# Reshaping a minibinder's interface with an IraD/Gp25-like protein

The target was an IraD/Gp25-like domain-containing protein from Trinickia.

Target sequence: MLVDNDFLGRGWSFPIGLSTSGRLRWSTGEEKIRQSILIILRTVPGERVLMPTFGCRLGELVFAPDSNATRALAQAYVNEALRLWEPRIEPPAVTVDVDPKAPNVLQIAIDYVVRTTNRAGNLVYPFYLK

Starting binder sequence: NPKLRRLYNKLAKYEGIKEKYMLRHQKLLDAGYSPDSPEVQAAVKNLGIYLEKVDATEEKIEAEEAAEAAAQ

Here is the predicted structure of the unmutated complex.
């Protein structure tokens, strides 16, 4: 059982290199890309004084209703952020769904390909509405 | 350890160049350049190159430190 209280976000996929139960170990480079993606998604534009565009506009949606329009904006904001700030991946496939157990949580699934290795990666980022 | 010293010097160099391209990217956006403009695309491409160089150098440092620890 993975620790439910993920240190980088809610609904996280498994960690690299220390997986239990015989899971494949990922390279250090793959882990660094995953960490970069999470940092970008968690950073509010303006937080980095010298780089105010760095980050992701997801925070604009915190008080939005759970609607198709909100999910489409979440998808667009994640794509925009990663296109601007994570050049090591090809443009990702981003899908947004609602966790049936927590209807105030957008589950943002990100599927990507690392340009230099052509290896697939993925993660799920929970975003809380309120 | 002279190999570790050289690797850390290289890491510092690559991190500096990476930061330069992050700042250049931000400056271009501030000046109103489109993300699709050749200027922004060049800055983003160079950012990617130096992100990879930093990561590769960090991997070499981790490997060398592990080898040194095992020899003790």
């Amino acid at each position: 059982m993975l620790v439910d209280n993920d240190f980088l976000g809610r609904g996280w996929s498994f960690p690299i290199g220390l997986s239990t139960s015989g899971r494949l170990r990922w390279s250090t480079g793959e882990e660094k890309i995953r960490q970069s993606i999470l940092i970008i998604l968690r950073t509010v534009p303006g937080e980095r004084v010298l780089m105010p565009t760095f980050g992701c506009r997801l925070g604009e949606l915190v008080f939005a209703p759970d609607s198709n329009a909100t999910r489409a904006l979440a998808q667009a904001y994640v794509n925009e952020a990663l296109r601007l700030w994570e050049p090591r991946i090809e443009p990702p496939a981003v899908t947004v769904d609602v966790d049936p157990k927590a209807p105030n949580v957008l589950q943002i699934a990100i599927d990507y390909v690392v340009r230099t290795t052509n290896r697939a990666g993925n993660l799920v980022y929970p975003f809380y509405l309120k | 350890n002279p190999k570790l010293r050289r690797l850390y010097n290289k890491l510092a160099k690559y991190e500096g160049i990476k930061e330069k391209y992050m700042l250049r990217h931000q400056k271009l956006l501030d000046a109103g350049y489109s993300p699709d403009s050749p200027e922004v695309q060049a800055a983003v491409k160079n950012l990617g190159i130096y992100l990879e160089k930093v990561d590769a150098t960090e991997e070499k440092i981790e490997a060398e430190e592990a080898a040194e620890a095992a020899a003790q």

All structures and shifts in binding described here were computed, and none was checked by experiment.

## The second helix beside target Arg88

The first candidate, Asp55Pro, was predicted to bind worse than the starting design. In the binder's second helix, Asp55 had rested against target Lys32 and formed a salt bridge with target Arg88, whereas proline only grazed them. Losing the charge probably mattered, and proline also tends to strain a helix.

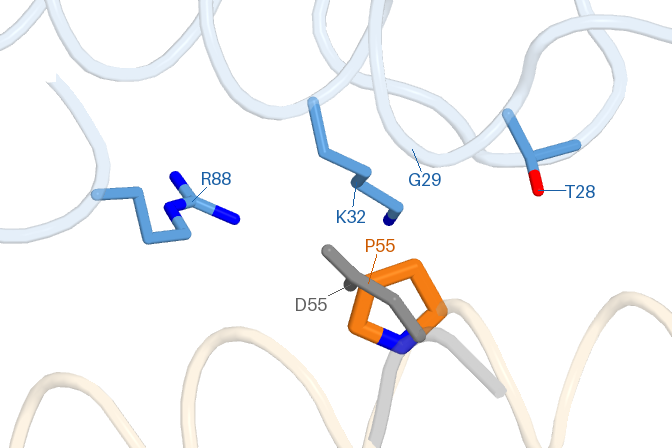
Asp55Pro near target Lys32 and Arg88, with the old side chain gray, the new one orange and target residues blue. Dashes in these pictures mark polar contacts in a single prediction; only those that persist from model to model count as bonds in the text.

## The first helix and its neighbors

Combining Gln26Asn with Leu51Phe was expected to hurt greatly. In the binder's first helix, Gln26 had lain against target Met51, Pro52 and Thr53, hydrogen bonding to the threonine's backbone and side chain. Binder Leu51 had met target Pro87 and Arg88. The candidate could not be placed reliably, and neither change could be singled out.

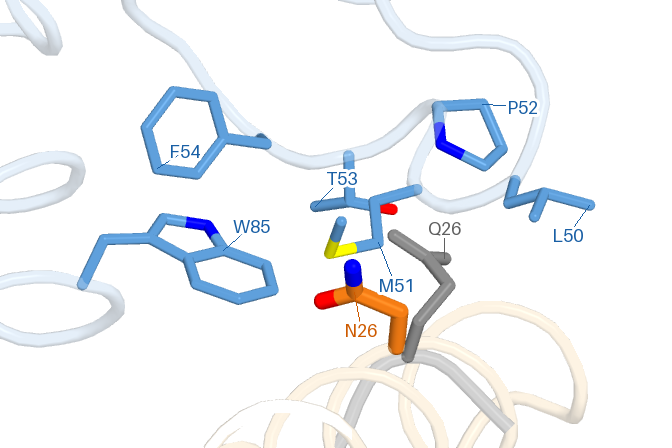
Gln26Asn, overlaid on the earlier pose near target Met51, Pro52 and Thr53.

For Met22Tyr with Leu23Phe, the predicted effect was negative. Tyr22 kept the methionine's contacts with target Met51 and Trp85 but lost target Phe54, while Phe23 kept target Leu50 and lost target Met51. The binder also shifted, suggesting that the two rings together fitted poorly.

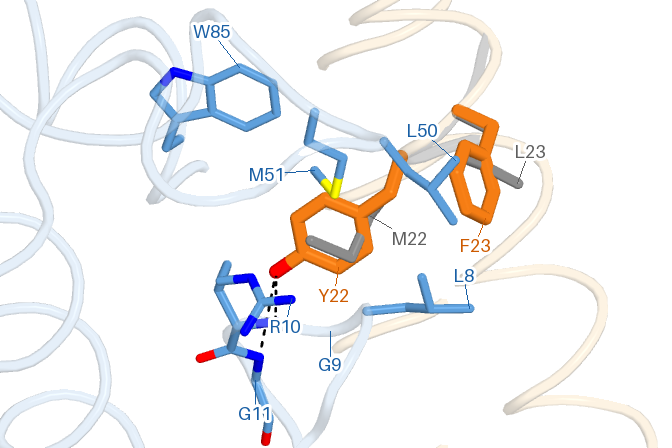
Met22Tyr and Leu23Phe beside target Leu50, Met51 and Trp85.

A candidate carrying Leu23Ile and Val44Ala was predicted to bind worse. Binder Leu23 had touched target Leu50 and Met51, and Val44, in the second helix, had touched target Pro87. Rebranching one side chain and shortening the other may have loosened this packing, though there was no dependable model to confirm it.

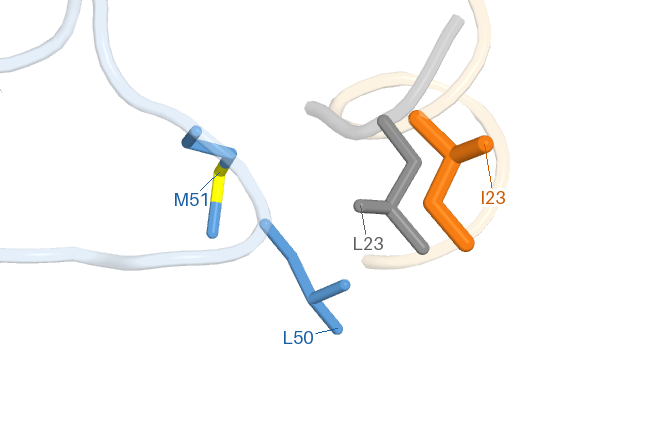
Leu23Ile, overlaid on the earlier pose beside target Leu50 and Met51.

Gln26Val alone had a strongly negative predicted effect. The binder's position became uncertain, but valine's side chain cannot form hydrogen bonds, so losing those to target Thr53 was a likely cause.

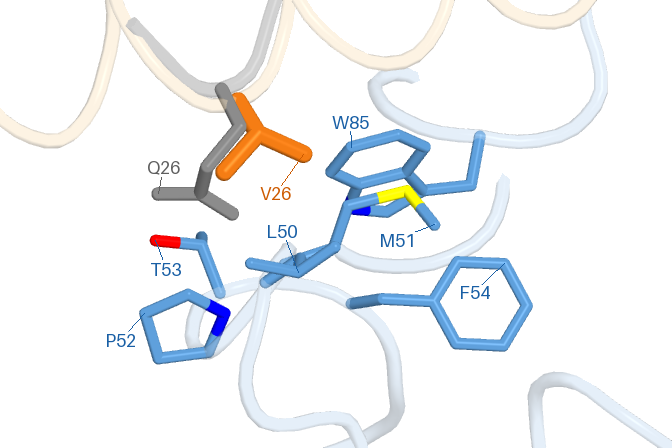
Gln26Val, superimposed on the earlier pose near target Met51 and Thr53.

With His25Lys, the binder was predicted to bind much worse. The histidine in its first helix had leaned on target Leu84 and Trp85. No trustworthy arrangement emerged for lysine, whose long, charged side chain may have been ill suited to that hydrophobic patch.

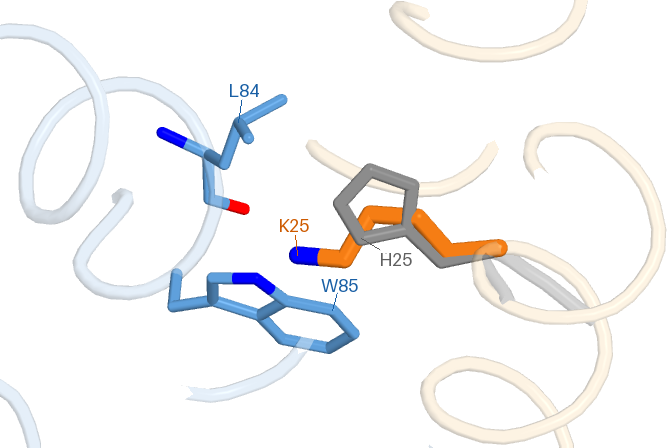
His25Lys, overlaid on the earlier pose next to target Leu84 and Trp85.

## Acidic residues of the loop and second helix

Glu58Met, still made on the starting design, was expected to hurt. Binder Glu58 had lain alongside target Lys32 and formed a salt bridge with it. Methionine's contacts could not be established, but a neutral side chain could not have preserved that pairing.

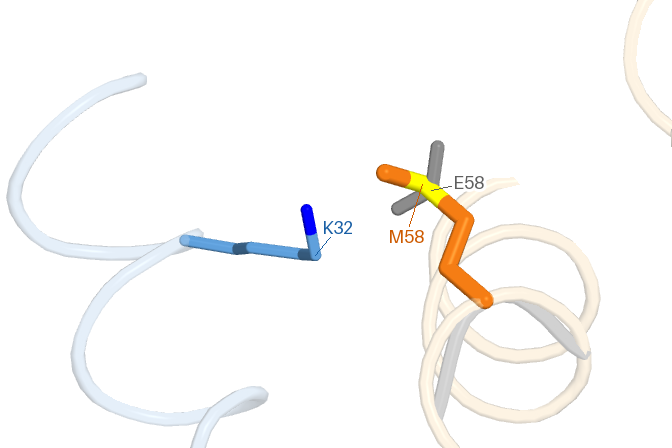
Glu58Met, superimposed on the earlier pose beside target Lys32.

The predicted effect of Asp36Glu with Glu62Leu was negative. In the binder's loop, Glu36 retained the salt bridge to target Arg83, while binder position 62 only brushed target Thr28 before and after. The contacts did not explain this result.

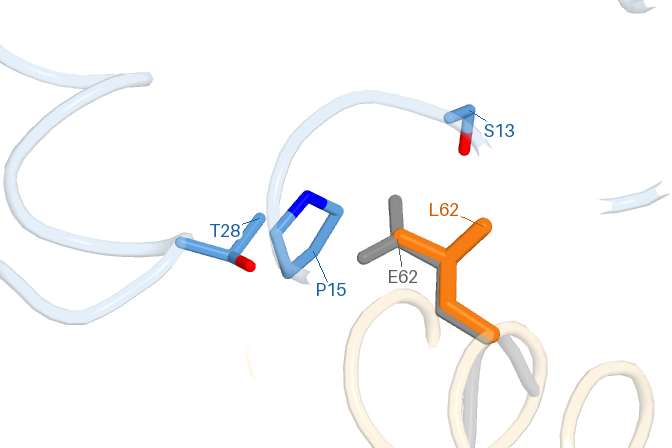
Glu62Leu near target Ser13, Pro15 and Thr28.

The Glu59Lys candidate was predicted to bind worse. Glutamate had touched target Thr28 and hydrogen bonded to the backbone of target Gly29, but lysine found no lasting partner. The binder moved, its Met22 leaving target Phe54 and Trp85 and its Leu23 leaving target Leu50. Reversing a charge on one helix apparently disturbed packing on the other.

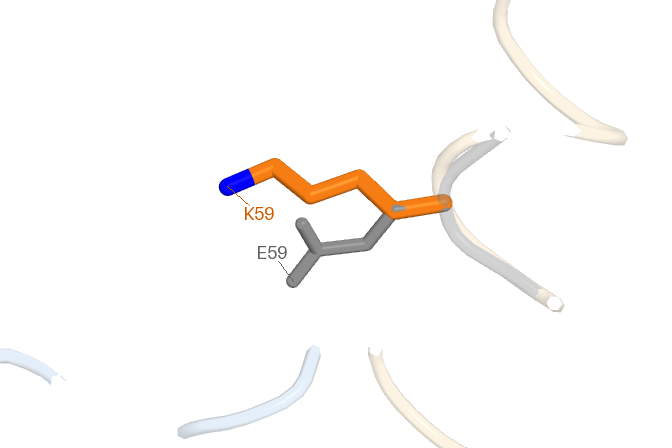
Glu59Lys, with no target residue near enough to be drawn.

Together, Leu51Phe and Asp55Ser were expected to hurt. Both original residues had engaged target Arg88, leucine by packing and aspartate through a salt bridge. Added bulk, lost charge or both could have been responsible, and the modelled complex was too uncertain to distinguish them.

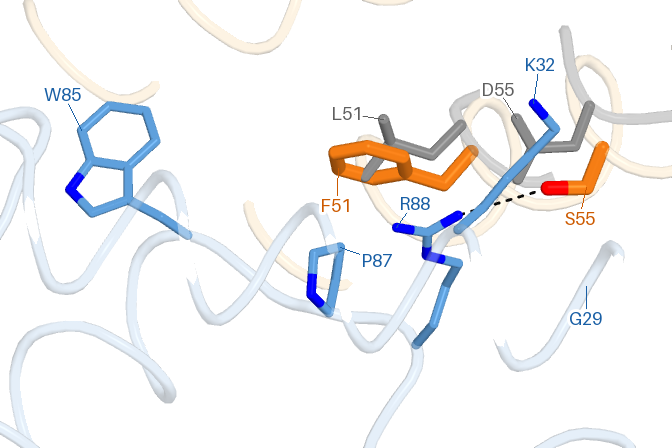
Leu51Phe and Asp55Ser near target Lys32, Pro87 and Arg88.

## Around target Thr53 and Leu84

Pairing Gln26Phe with Gly48Leu gave a negative predicted effect. Phe26 lay against target Met51 and Trp85, without the hydrogen bonds to target Thr53. In the second helix, Leu48 reached target Arg88 and Thr116, where glycine had made little contact. The binder shifted, and its Met22 traded its usual partners for target Pro87. The new contacts apparently did not repay those lost.

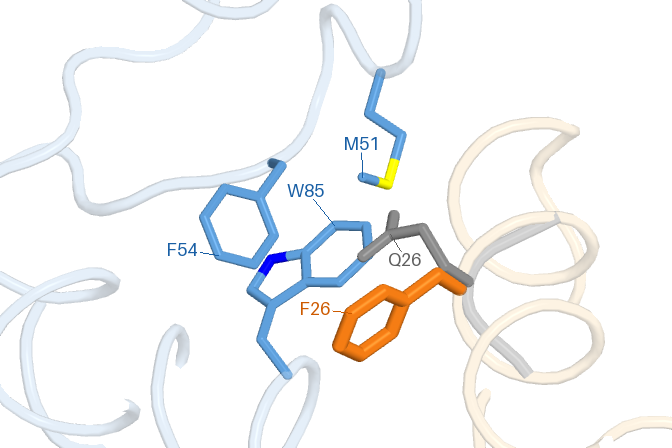
Gln26Phe beside target Met51, Phe54 and Trp85.

The Gln26Asp candidate was predicted to bind much better and became the best design so far. Aspartate kept the contact with target Met51 and the hydrogen bonds to target Thr53, but no longer touched target Pro52. Elsewhere, binder Leu23, Val44 and Glu59 lost contacts with target Leu50, Pro87 and Gly29, respectively, so the contacts alone did not explain the gain. Perhaps a short, charged carboxylate accepted hydrogen bonds more effectively than the longer, more flexible glutamine.

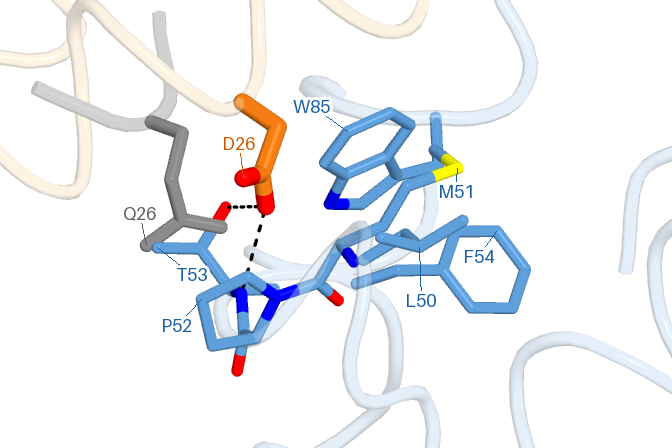
Gln26Asp near target Met51, Pro52 and Thr53.

Added on top of Asp26, His25Thr and Pro35His were expected to help greatly, making this the best design so far. Thr25 stayed against target Trp85 but gave up the packing and backbone hydrogen bond that His25 had made with target Leu84. In the loop, His35 kept proline's contact with that leucine and added packing and a hydrogen bond with target Glu80. Binder Val44 also gained contacts with target Leu84 and Pro87. The new polar link and extra packing may both have contributed, but neither change was tried alone. Both were carried forward.

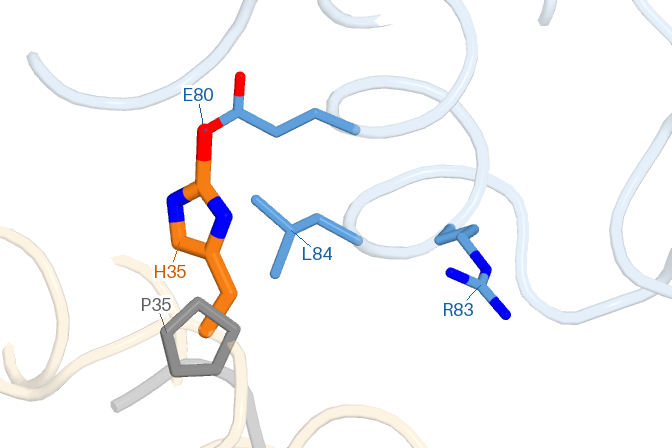
Pro35His beside target Glu80, Arg83 and Leu84.

## Along the target loop at Met51

Leu23Tyr was predicted to leave binding about the same as in the best design so far, and it was not kept. Tyrosine preserved leucine's contact with target Met51 and reached target Leu50, while binder Asp55 lost a salt bridge to target Lys32. The gain and loss may have cancelled.

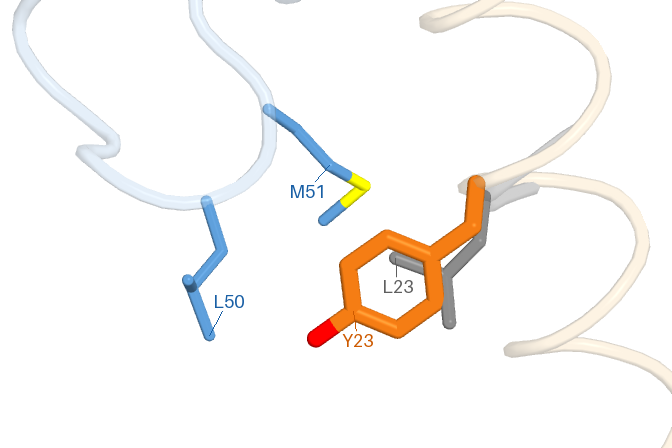
Leu23Tyr next to target Leu50 and Met51.

Asp26Phe was expected to hurt severely. Its ring could not reproduce aspartate's hydrogen bonds to target Thr53, a plausible reason for the drop, although the model did not settle on a credible placement.

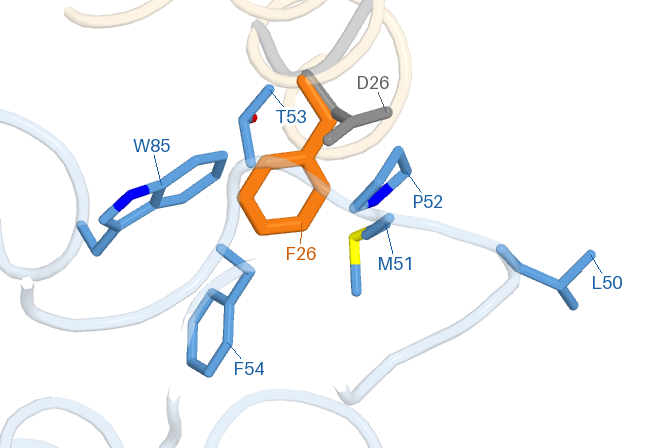
Asp26Phe, overlaid on the earlier pose near target Met51 and Thr53.

For Asp26His, the predicted effect was negative. Histidine touched target Met51, Pro52 and Thr53 and still hydrogen bonded to the threonine's side chain, but the bond to its backbone disappeared. Broader packing seemed a poor substitute for aspartate's hydrogen bonding.

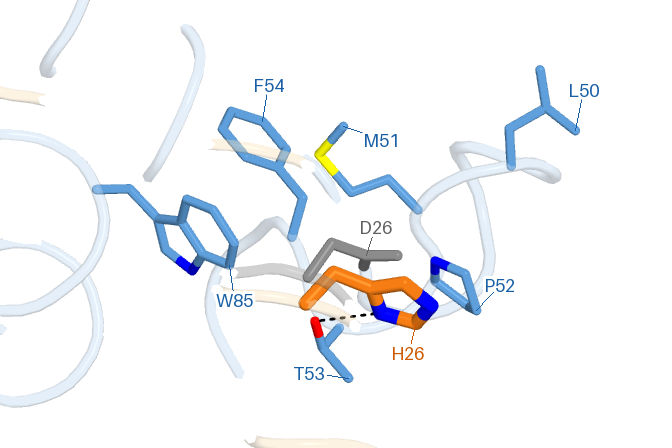
Asp26His beside target Met51, Pro52 and Thr53.

The candidate combining Asp26Met and Gly48Ile was predicted to bind much worse. Methionine removed the carboxylate that had engaged target Thr53, and isoleucine added bulk where glycine had only skimmed target Pro87. With no reliable structure, their shares of the loss remained unclear.

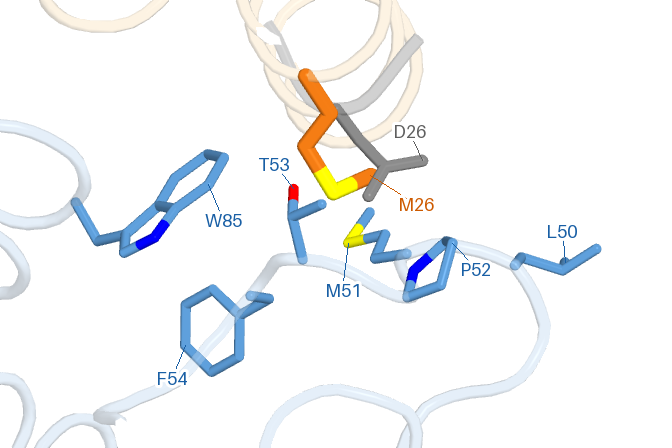
Asp26Met near target Met51, Thr53 and Phe54.

## The whole interface

The best design overall carried His25Thr, Gln26Asp and Pro35His. It was predicted to bind much better than the starting design, and its interface was modelled with confidence.

Final binder sequence: NPKLRRLYNKLAKYEGIKEKYMLRTDKLLDAGYSHDSPEVQAAVKNLGIYLEKVDATEEKIEAEEAAEAAAQ

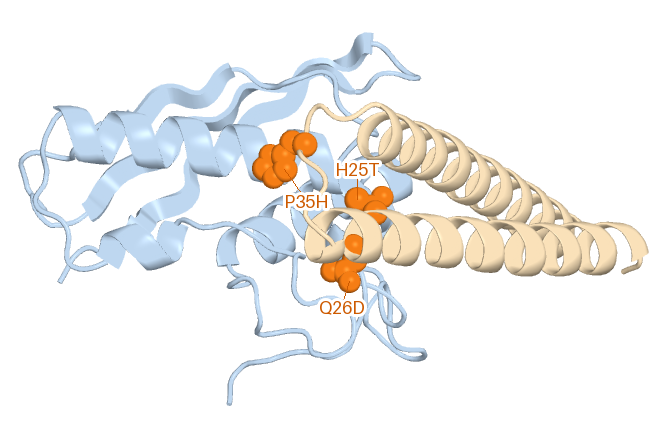
The final complex, with the target pale blue, the binder pale orange and the changed side chains as orange spheres.

Most clearly, the predictions favored aspartate at binder position 26, hydrogen bonding to the backbone and side chain of target Thr53. They also favored binder Thr25 and His35 as a pair, the threonine against target Trp85 and the histidine reaching target Glu80 and Leu84.

Around these, the preferred design kept nonaromatic hydrophobic side chains: binder Met22 and Leu23 on target Met51, binder Leu29 on target Thr53 and Leu84, and binder Val44, Leu47 and Leu51 around target Pro87. Tyrosine was tolerated at binder position 23. Acidic residues were favored at binder positions 55 and 58, both pairing with target Lys32 and the former also with target Arg88.

In the binder, the predictions argued against hydrophobic residues or histidine at 26, lysine at 25 or 59, proline at 55, methionine at 58, and aromatic rings at 22 and 23 together. Extra packing was not favored when it cost the hydrogen bonds to target Thr53.